Substitutions in a minibinder against aminoglycoside 6-adenylyltransferase

The target was aminoglycoside 6-adenylyltransferase from Lactobacillaceae.

Target sequence: MITTDLDKLIKLASDNKNIIAIGTEGASNDSTQISDEWTDLDVTLFVREPAREDGWWWLQQLGEPTIVQFIETQDLFGPHSGRWFSWLTRYTGTRRIDFKMTSVQAEAAYLSNDTLNTIVWRQNKGASPTAQN

Starting binder sequence: SNPLYLIPKEEILALPPEDRRRVARVMYKALGVSKKGFDYVMSNPSEFKPFAISYKFLDEVEEDLRAKEVLRRLVDEAAKRQ

Predicted starting complex, target first:
């Protein structure tokens, strides 16, 4: 389930030069987060030019959304992490994904904010099949 | 096809208070929002954001028939605009 959705995102990202990295988030330390602990995947795309990406298109690659709430947040994962775009999404079959996008410049703050935040893929055509960046 | 219809927050906020709470509870519960998060949003209407909903979501609402009825009306109106 988690690995299948993430594999789809990685495959799509590998063909899109605007996508630089993908991160996943564990149990969040965000005290203002309104989402439930039962989200199946918490994922962030780090992009070069966020204005060129259509998050609604990305959601539809992972299945058939039935309800979505779009949220724009300043500094979601810590000071100076910038603007974050979030789609809180439920698909048919009760699967839930917190899908986020932000500028590639936010990666350092994201990783520093929470040790459970992890980069799981980077855009790099030289990477081996078993390597992460 | 299962298109998503955007429901402006103004239409949710304009509902009678009881219907607003019922509808919001169904939607936020479906998105996995905790009771604490739900209470926060209900106490802070400026924190409401628009929802995009499909008719398939309505088919999945079983626990609150009044909320389902109100939601269907909202989705029907949104569908007329598209």
């Amino acid at each position: 389930m988690i690995t299948t959705d993430l594999d789809k995102l990685i495959k799509l990202a590998s063909d899109n030069k605007n996508i630089i990295a993908i991160g996943t988030e564990g149990a969040s330390n965000d005290s203002t987060q309104i989402s439930d602990e039962w989200t199946d995947l918490d994922v962030t795309l780090f992009v070069r030019e966020p204005a060129r990406e259509d998050g609604w298109w990305w959601l539809q690659q992972l299945g058939e959304p039935t309800i979505v709430q779009f949220i724009e947040t300043q500094d979601l994962f810590g000071p100076h992490s910038g603007r974050w775009f979030s789609w809180l999404t439920r698909y048919t079959g009760t699967r839930r994904i917190d899908f986020k996008m932000t500028s590639v410049q936010a990666e350092a703050a994201y990783l520093s904010n929470d040790t459970l935040n992890t980069i799981v893929w980077r855009q790099n055509k030289g990477a081996s099949p078993t390597a992460q960046n | 096809s299962n298109p998503l219809y955007l429901i402006p927050k103004e239409e949710i906020l304009a509902l009678p208070p009881e219907d607003r709470r019922r509808v919001a509870r169904v939607m936020y519960k479906a998105l996995g929002v905790s009771k604490k998060g739900f209470d926060y949003v209900m106490s802070n209407p400026s924190e409401f954001k628009p929802f995009a909903i499909s008719y398939k979501f309505l088919d999945e609402v079983e626990e609150d028939l009044r909320a389902k009825e109100v939601l269907r009306r909202l989705v029907d109106e949104a569908a007329k605009r598209q």

All structures and binding outcomes here were predicted by computer, and none was measured in an assay.

Trial 1 made G32→F/F51→Y in the starting binder, which served as the first reference (the best design so far). Binder G32, in a loop, grazed the target, while strand residue F51 lay against target I67 and Q69. With the pair installed, the binder was predicted to be about equivalent, and the reference stayed. F32 reached target Q69 and L88, and Y51 hydrogen-bonded to Q69, but binder Y28 lost its own bond to Q69, so gains and losses may have cancelled.

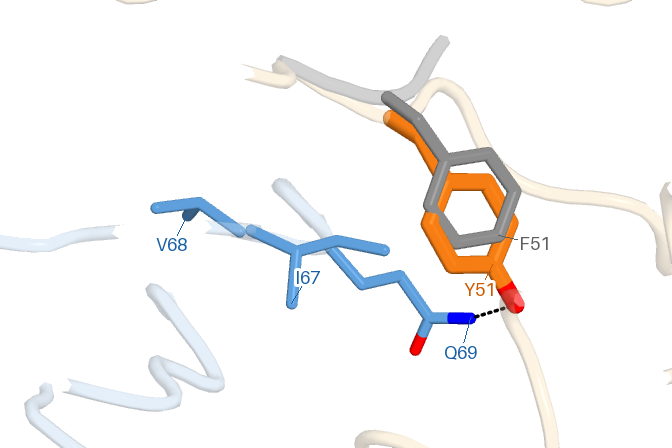
F51→Y near target I67, V68 and Q69, with the old side chain gray, the new one orange and target residues blue. Throughout, dashed lines are the polar contacts of just the one model drawn; the description keeps to bonds found in a majority of the models.

Trial 2 tried E60→S, removing a helix glutamate that formed a salt bridge with target R90. For predicted binding, this was roughly neutral and was not kept. Serine made no lasting contact, though binder A30 and P50 gained backbone hydrogen bonds to target R90 and F70. The salt bridge appeared dispensable, as exposed ones often are.

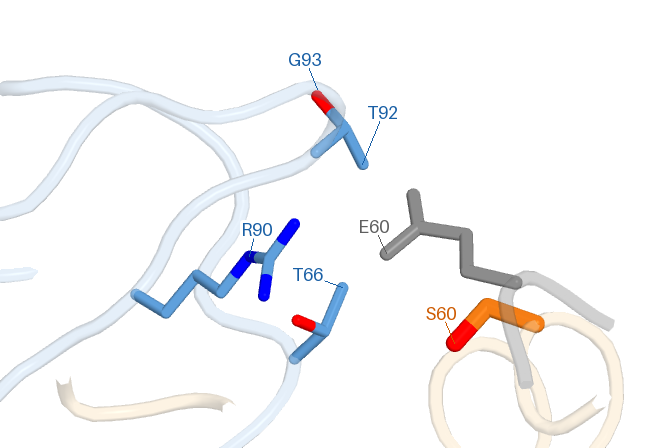
E60→S near target T66, R90, T92 and G93.

Trial 3 combined S1→M/Y28→S. The binder's terminal S1 had no stable contact, whereas Y28, in a helix, leaned on target Q69 and hydrogen-bonded to it. The variant was predicted to grip less firmly than the reference and was dropped. M1 only brushed target E64, S28 lost contact, and binder L4 left target W56. Losing the aromatic ring may have hurt, but neither substitution was tested alone.

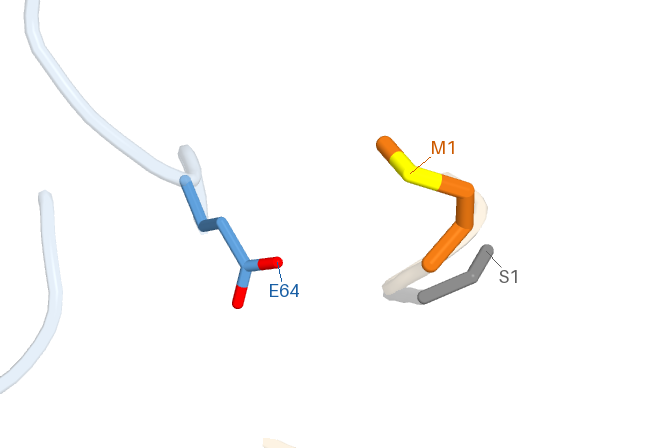
S1→M near target E64.

Trial 4 introduced A30→G/K49→R/K56→R. Binder A30 lightly touched target I67, R90 and R96, K49 rested on target Q69, and K56 paired with target E64. The modelled binder proved equivalent, leaving the reference unchanged. The G30 backbone bonded to target R96, and both arginines preserved the lysines' contacts, with R56 also reaching target T66 and T92. Keeping long, positive side chains probably changed little that mattered.

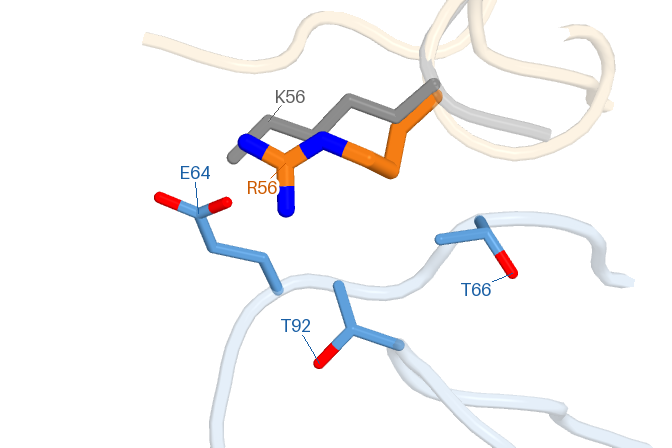
K56→R near target E64, T66 and T92.

Trial 5 made L4→F/G37→Y. Binder L4, in a loop, nestled against target W56, P65 and T66, while helix residue G37 made no consistent contact. The pair was detrimental to predicted binding and was discarded. F4 reached target V68 but lost W56, and Y37 met target I34. A rigid ring may have fitted beside the tryptophan less well than leucine, though Y37 could also have been responsible.

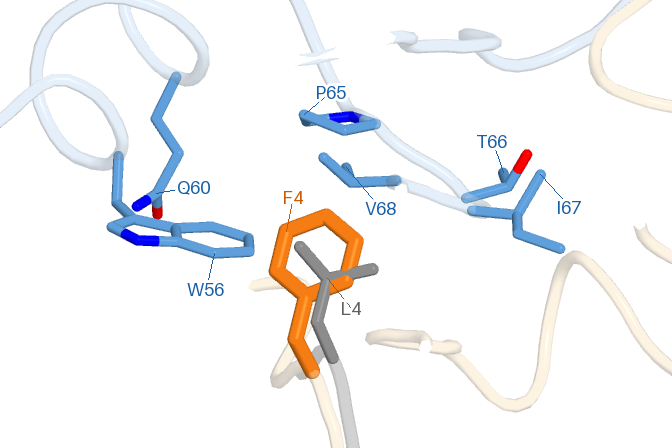
L4→F near target W56, P65, T66 and V68.

Trial 6 tested A30→E/G32→D/S34→H, at a binder helix end and the following loop, where the old residues skimmed target residues including D36 and R96. The predicted grip was far weaker, and the reference stood. The binder shifted, none of the new residues held a contact, and binder N2 lost its hydrogen bond to target P65. Added negative charge near target D36, or loss of a flexible glycine, may have disturbed the fit.

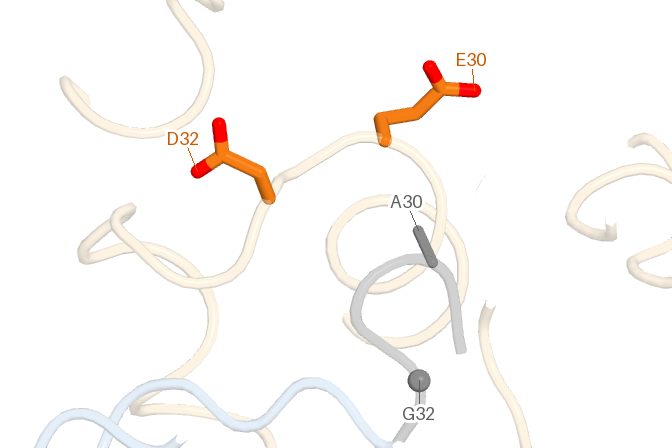
A30→E/G32→D, with the old binder laid onto the new pose and no target residues drawn.

Trial 7 made V33→A/P50→I. Binder V33, in a loop, had no lasting contact, and strand residue P50 sat loosely by target V68, Q69 and F70. With these installed, the binder was predicted to be superior and became the reference. I50 lay against target F70 and formed a backbone hydrogen bond with it, while A33 merely grazed target I34. Isoleucine favors strands and supplies the backbone NH that proline lacks, so better strand pairing was a plausible, though not isolated, cause.

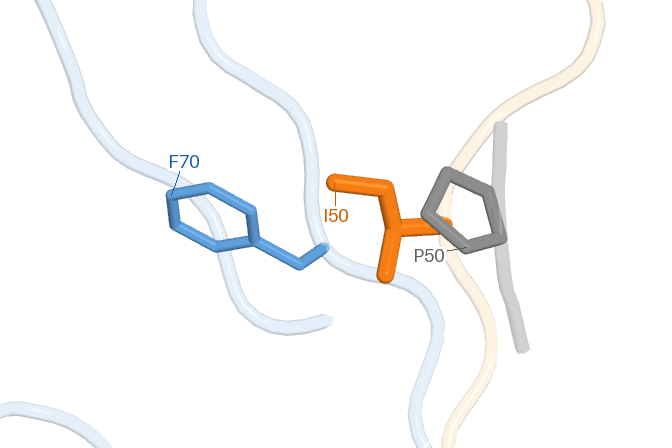
P50→I near target F70.

Trial 8 applied I50→S/S54→T/F57→T. Besides the hold of binder I50 on target F70, this involved strand residue S54, hydrogen-bonded to target T66, and helix residue F57, covering target T66 and I67. The set was severely detrimental to predicted binding and was rejected. S50 lost its hold on F70, T54 kept only the backbone-to-backbone bond to T66, and T57 still touched T66 and I67. The salt bridges to target E64 and R90 also vanished. Replacing large hydrophobic side chains with small polar ones probably weakened the interface.

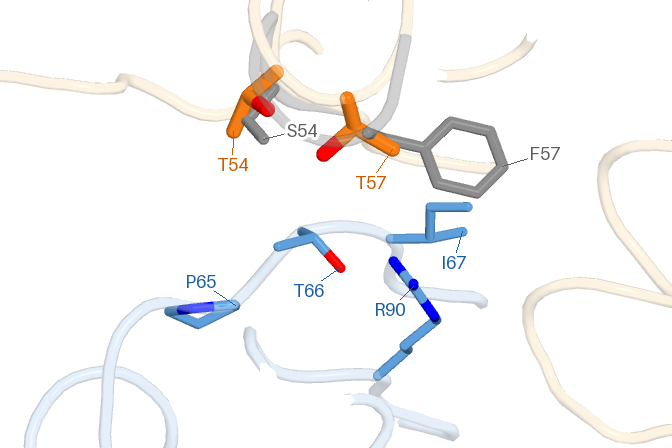
F57→T/S54→T near target P65, T66, I67 and R90.

Trial 9 made L6→K/F48→K/A52→G, all in binder strands. L6 and A52 touched target W56, A52 also paired with the backbone of target V68, and F48 had no stable contact. The variant was predicted to grip more firmly and became the reference. K48 formed a backbone hydrogen bond with target E72, K6 stayed against W56, and G52 kept the V68 bond. Binder I50 now reached W56, although the E60 salt bridge to target R90 was lost. Longer strand pairing may have helped, as may the room glycine left beside W56.

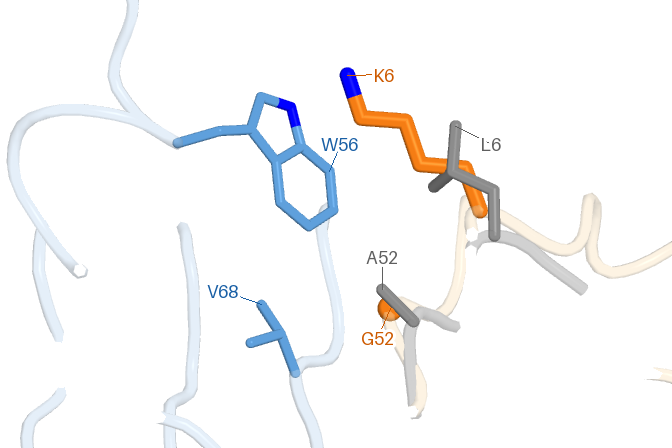
A52→G/L6→K near target W56 and V68.

Trial 10 tried M27→L/F38→W/F57→M, all in binder helices. M27 lay on target I67, F38 brushed target Q69, and F57 covered target T66 and I67. The predicted binder was about equivalent and was not adopted. M57 retained the phenylalanine's contacts and W38 made none that lasted. Binder L27 and I53 eased away from I67 as A30 moved onto it, suggesting that this hydrophobic patch could be covered in several ways.

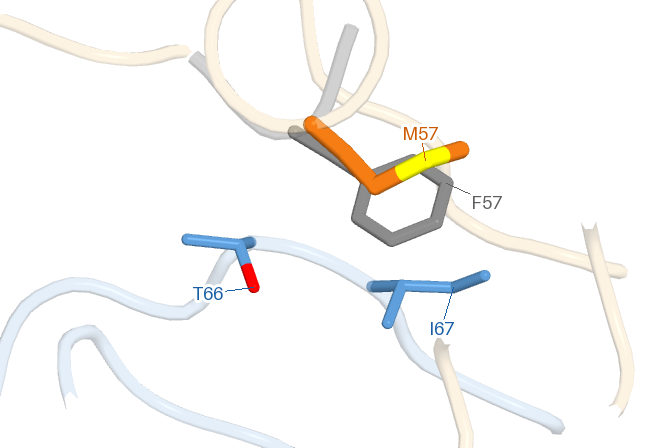
F57→M near target T66 and I67.

Trial 11 made the single substitution K49→V, where the binder's strand lysine now rested on target I71. This was beneficial for predicted binding and was carried forward. Valine kept that contact, binder E47 also settled against I71, and binder S54 lay less closely on target T66. A branched, hydrophobic side chain probably suited both the strand and the neighboring isoleucine better than a flexible, charged one.

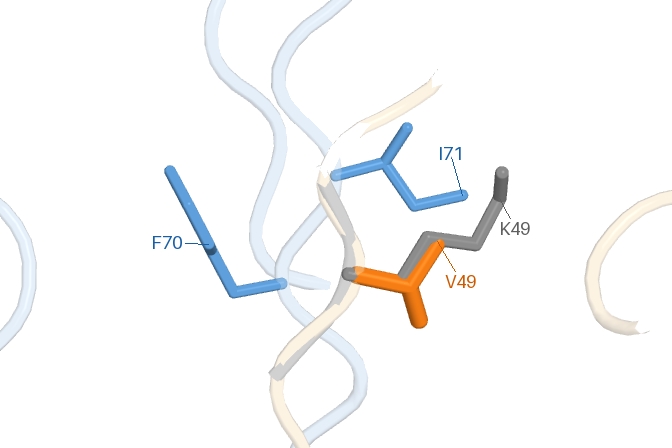
K49→V near target F70 and I71.

Trial 12 combined A33→G/I53→V/F57→M. Binder A33 had no stable contact, strand residue I53 touched target I67, and F57 covered target T66 and I67. The modelled grip was about as firm, so the reference remained. G33 stayed clear of the target, the shorter V53 left I67, and M57 again stood in for phenylalanine. Binder A30 moved onto I67, perhaps compensating.

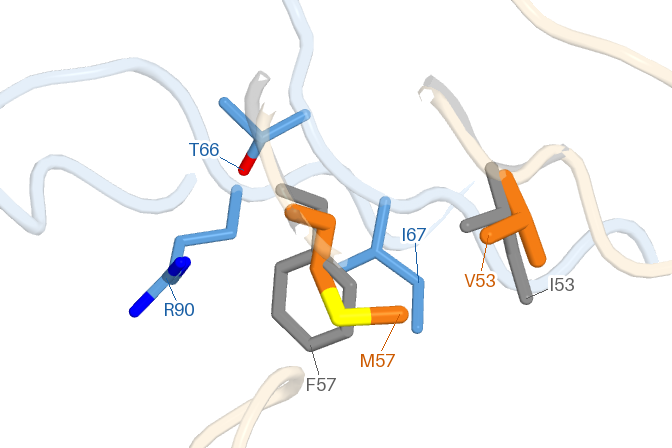
F57→M/I53→V near target T66, I67 and R90.

Trial 13 tested E47→N, at a binder loop residue that touched target I71 and T73 and hydrogen-bonded to T73. With asparagine installed, the binder was predicted to be equivalent, and the change was set aside. N47 kept the I71 contact and the T73 bond, suggesting that the negative charge was unnecessary.

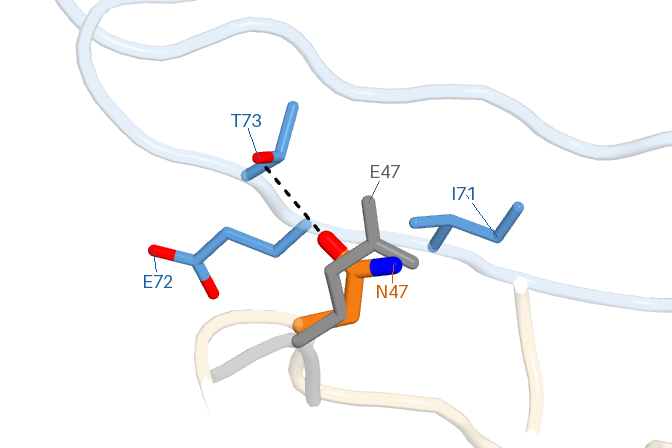
E47→N near target I71, E72 and T73.

Trial 14 made A30→L/F57→L. The backbone of binder A30 hydrogen-bonded to target R90, and F57 covered target T66 and I67. For predicted binding the pair was neutral and was not retained. L30 leaned on R90 and added a backbone bond to target R96, while L57 preserved the old contacts. Binder E60 regained its salt bridge, but S54 lost a hydrogen bond to target T66 and K56 left target T66 and T92, possibly an even trade.

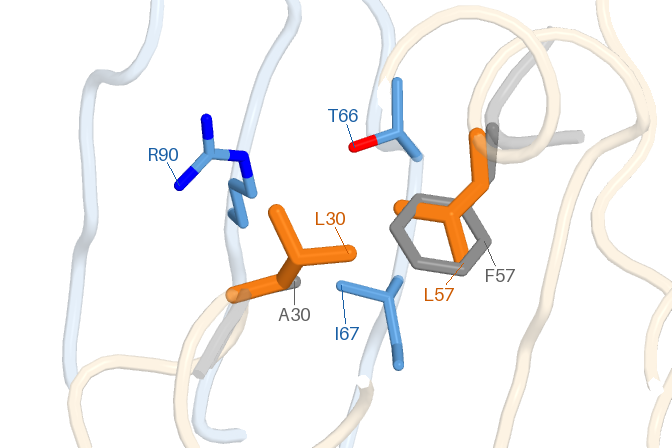
A30→L/F57→L near target T66, I67 and R90.

Trial 15 introduced L31→I/A33→V/V49→K. Binder L31 reached from its helix to target I67, V68, Q69 and L88, A33 had no lasting contact, and V49 touched target I71. The variant was predicted to grip far less firmly and was discarded. It could not be placed reliably, so its contacts were unknown. Earlier designs had tolerated V33 and K49, which cast suspicion on I31, whose branching near the backbone may have fitted this site poorly.

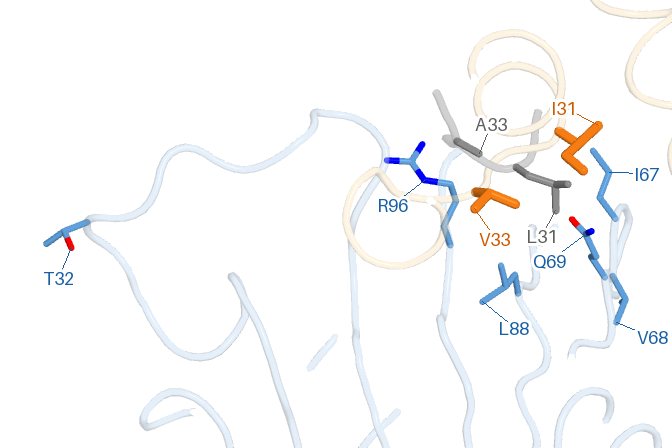
L31→I/A33→V near target I67, V68, Q69, L88 and R96.

Trial 16 made F51→V/S54→Q/F57→I. Binder F51 lay on target Q69, S54 hydrogen-bonded to the backbone of target T66, and F57 covered target T66 and I67. The predicted binder was far inferior and was rejected. No trustworthy binding arrangement emerged, so contacts could not explain the result. Losing both aromatic rings, or crowding the strand pairing with glutamine, might have been responsible.

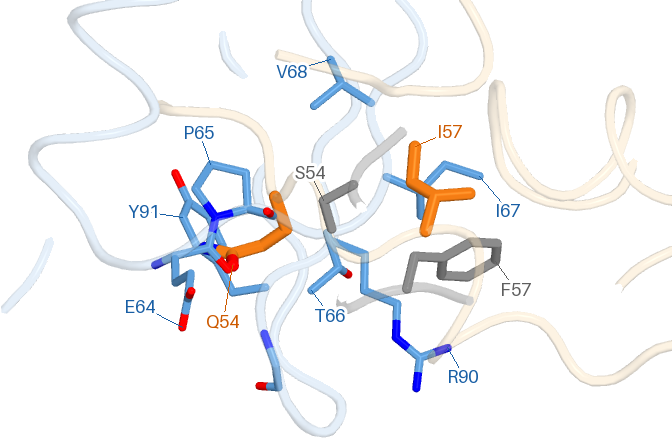
S54→Q/F57→I, laid onto the reference's pose, near target E64, P65, T66, I67 and R90.

The best design was therefore the one from trial 11, carrying L6→K/V33→A/F48→K/K49→V/P50→I/A52→G. It was predicted to bind far better than the starting design, with a confidently modelled interface.

Final binder sequence: SNPLYKIPKEEILALPPEDRRRVARVMYKALGASKKGFDYVMSNPSEKVIFGISYKFLDEVEEDLRAKEVLRRLVDEAAKRQ

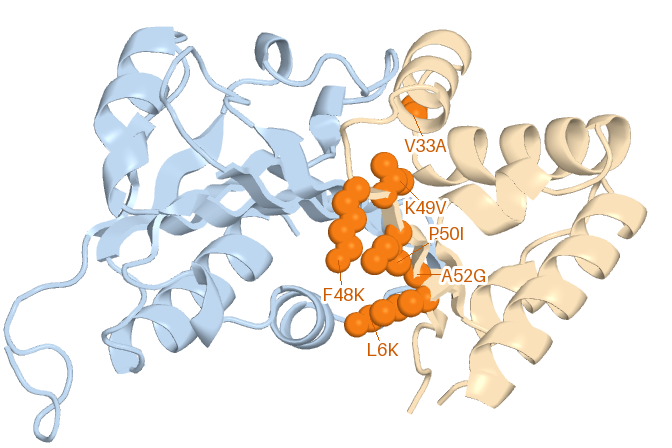
The final complex, with the target pale blue, the binder pale orange and side chains that differ from the start as orange spheres.

The predictions favored a binder strand paired along the target's strand, with binder K48, I50, G52 and S54 bonding to the backbones of target E72, F70, V68 and T66. They favored branched hydrophobic residues at binder 49 and 50, against target I71, F70 and W56, with small residues at 52 and 54. Around this strand, the best models kept binder L4 beside target W56, L31 against target I67 and L88, and an aromatic residue at 51 over target Q69. Binder 57 accepted phenylalanine, methionine or leucine over target T66 and I67, while the charges at binder 47 and 60 appeared optional.

The predictions argued against proline or serine at binder 50, acidic residues at 30 and 32, phenylalanine at 4, serine at 28, isoleucine at 31, larger residues at 54, and threonine or isoleucine at 57. Each of these warnings came from substitutions made in combination, so the blame on any single position remained an inference.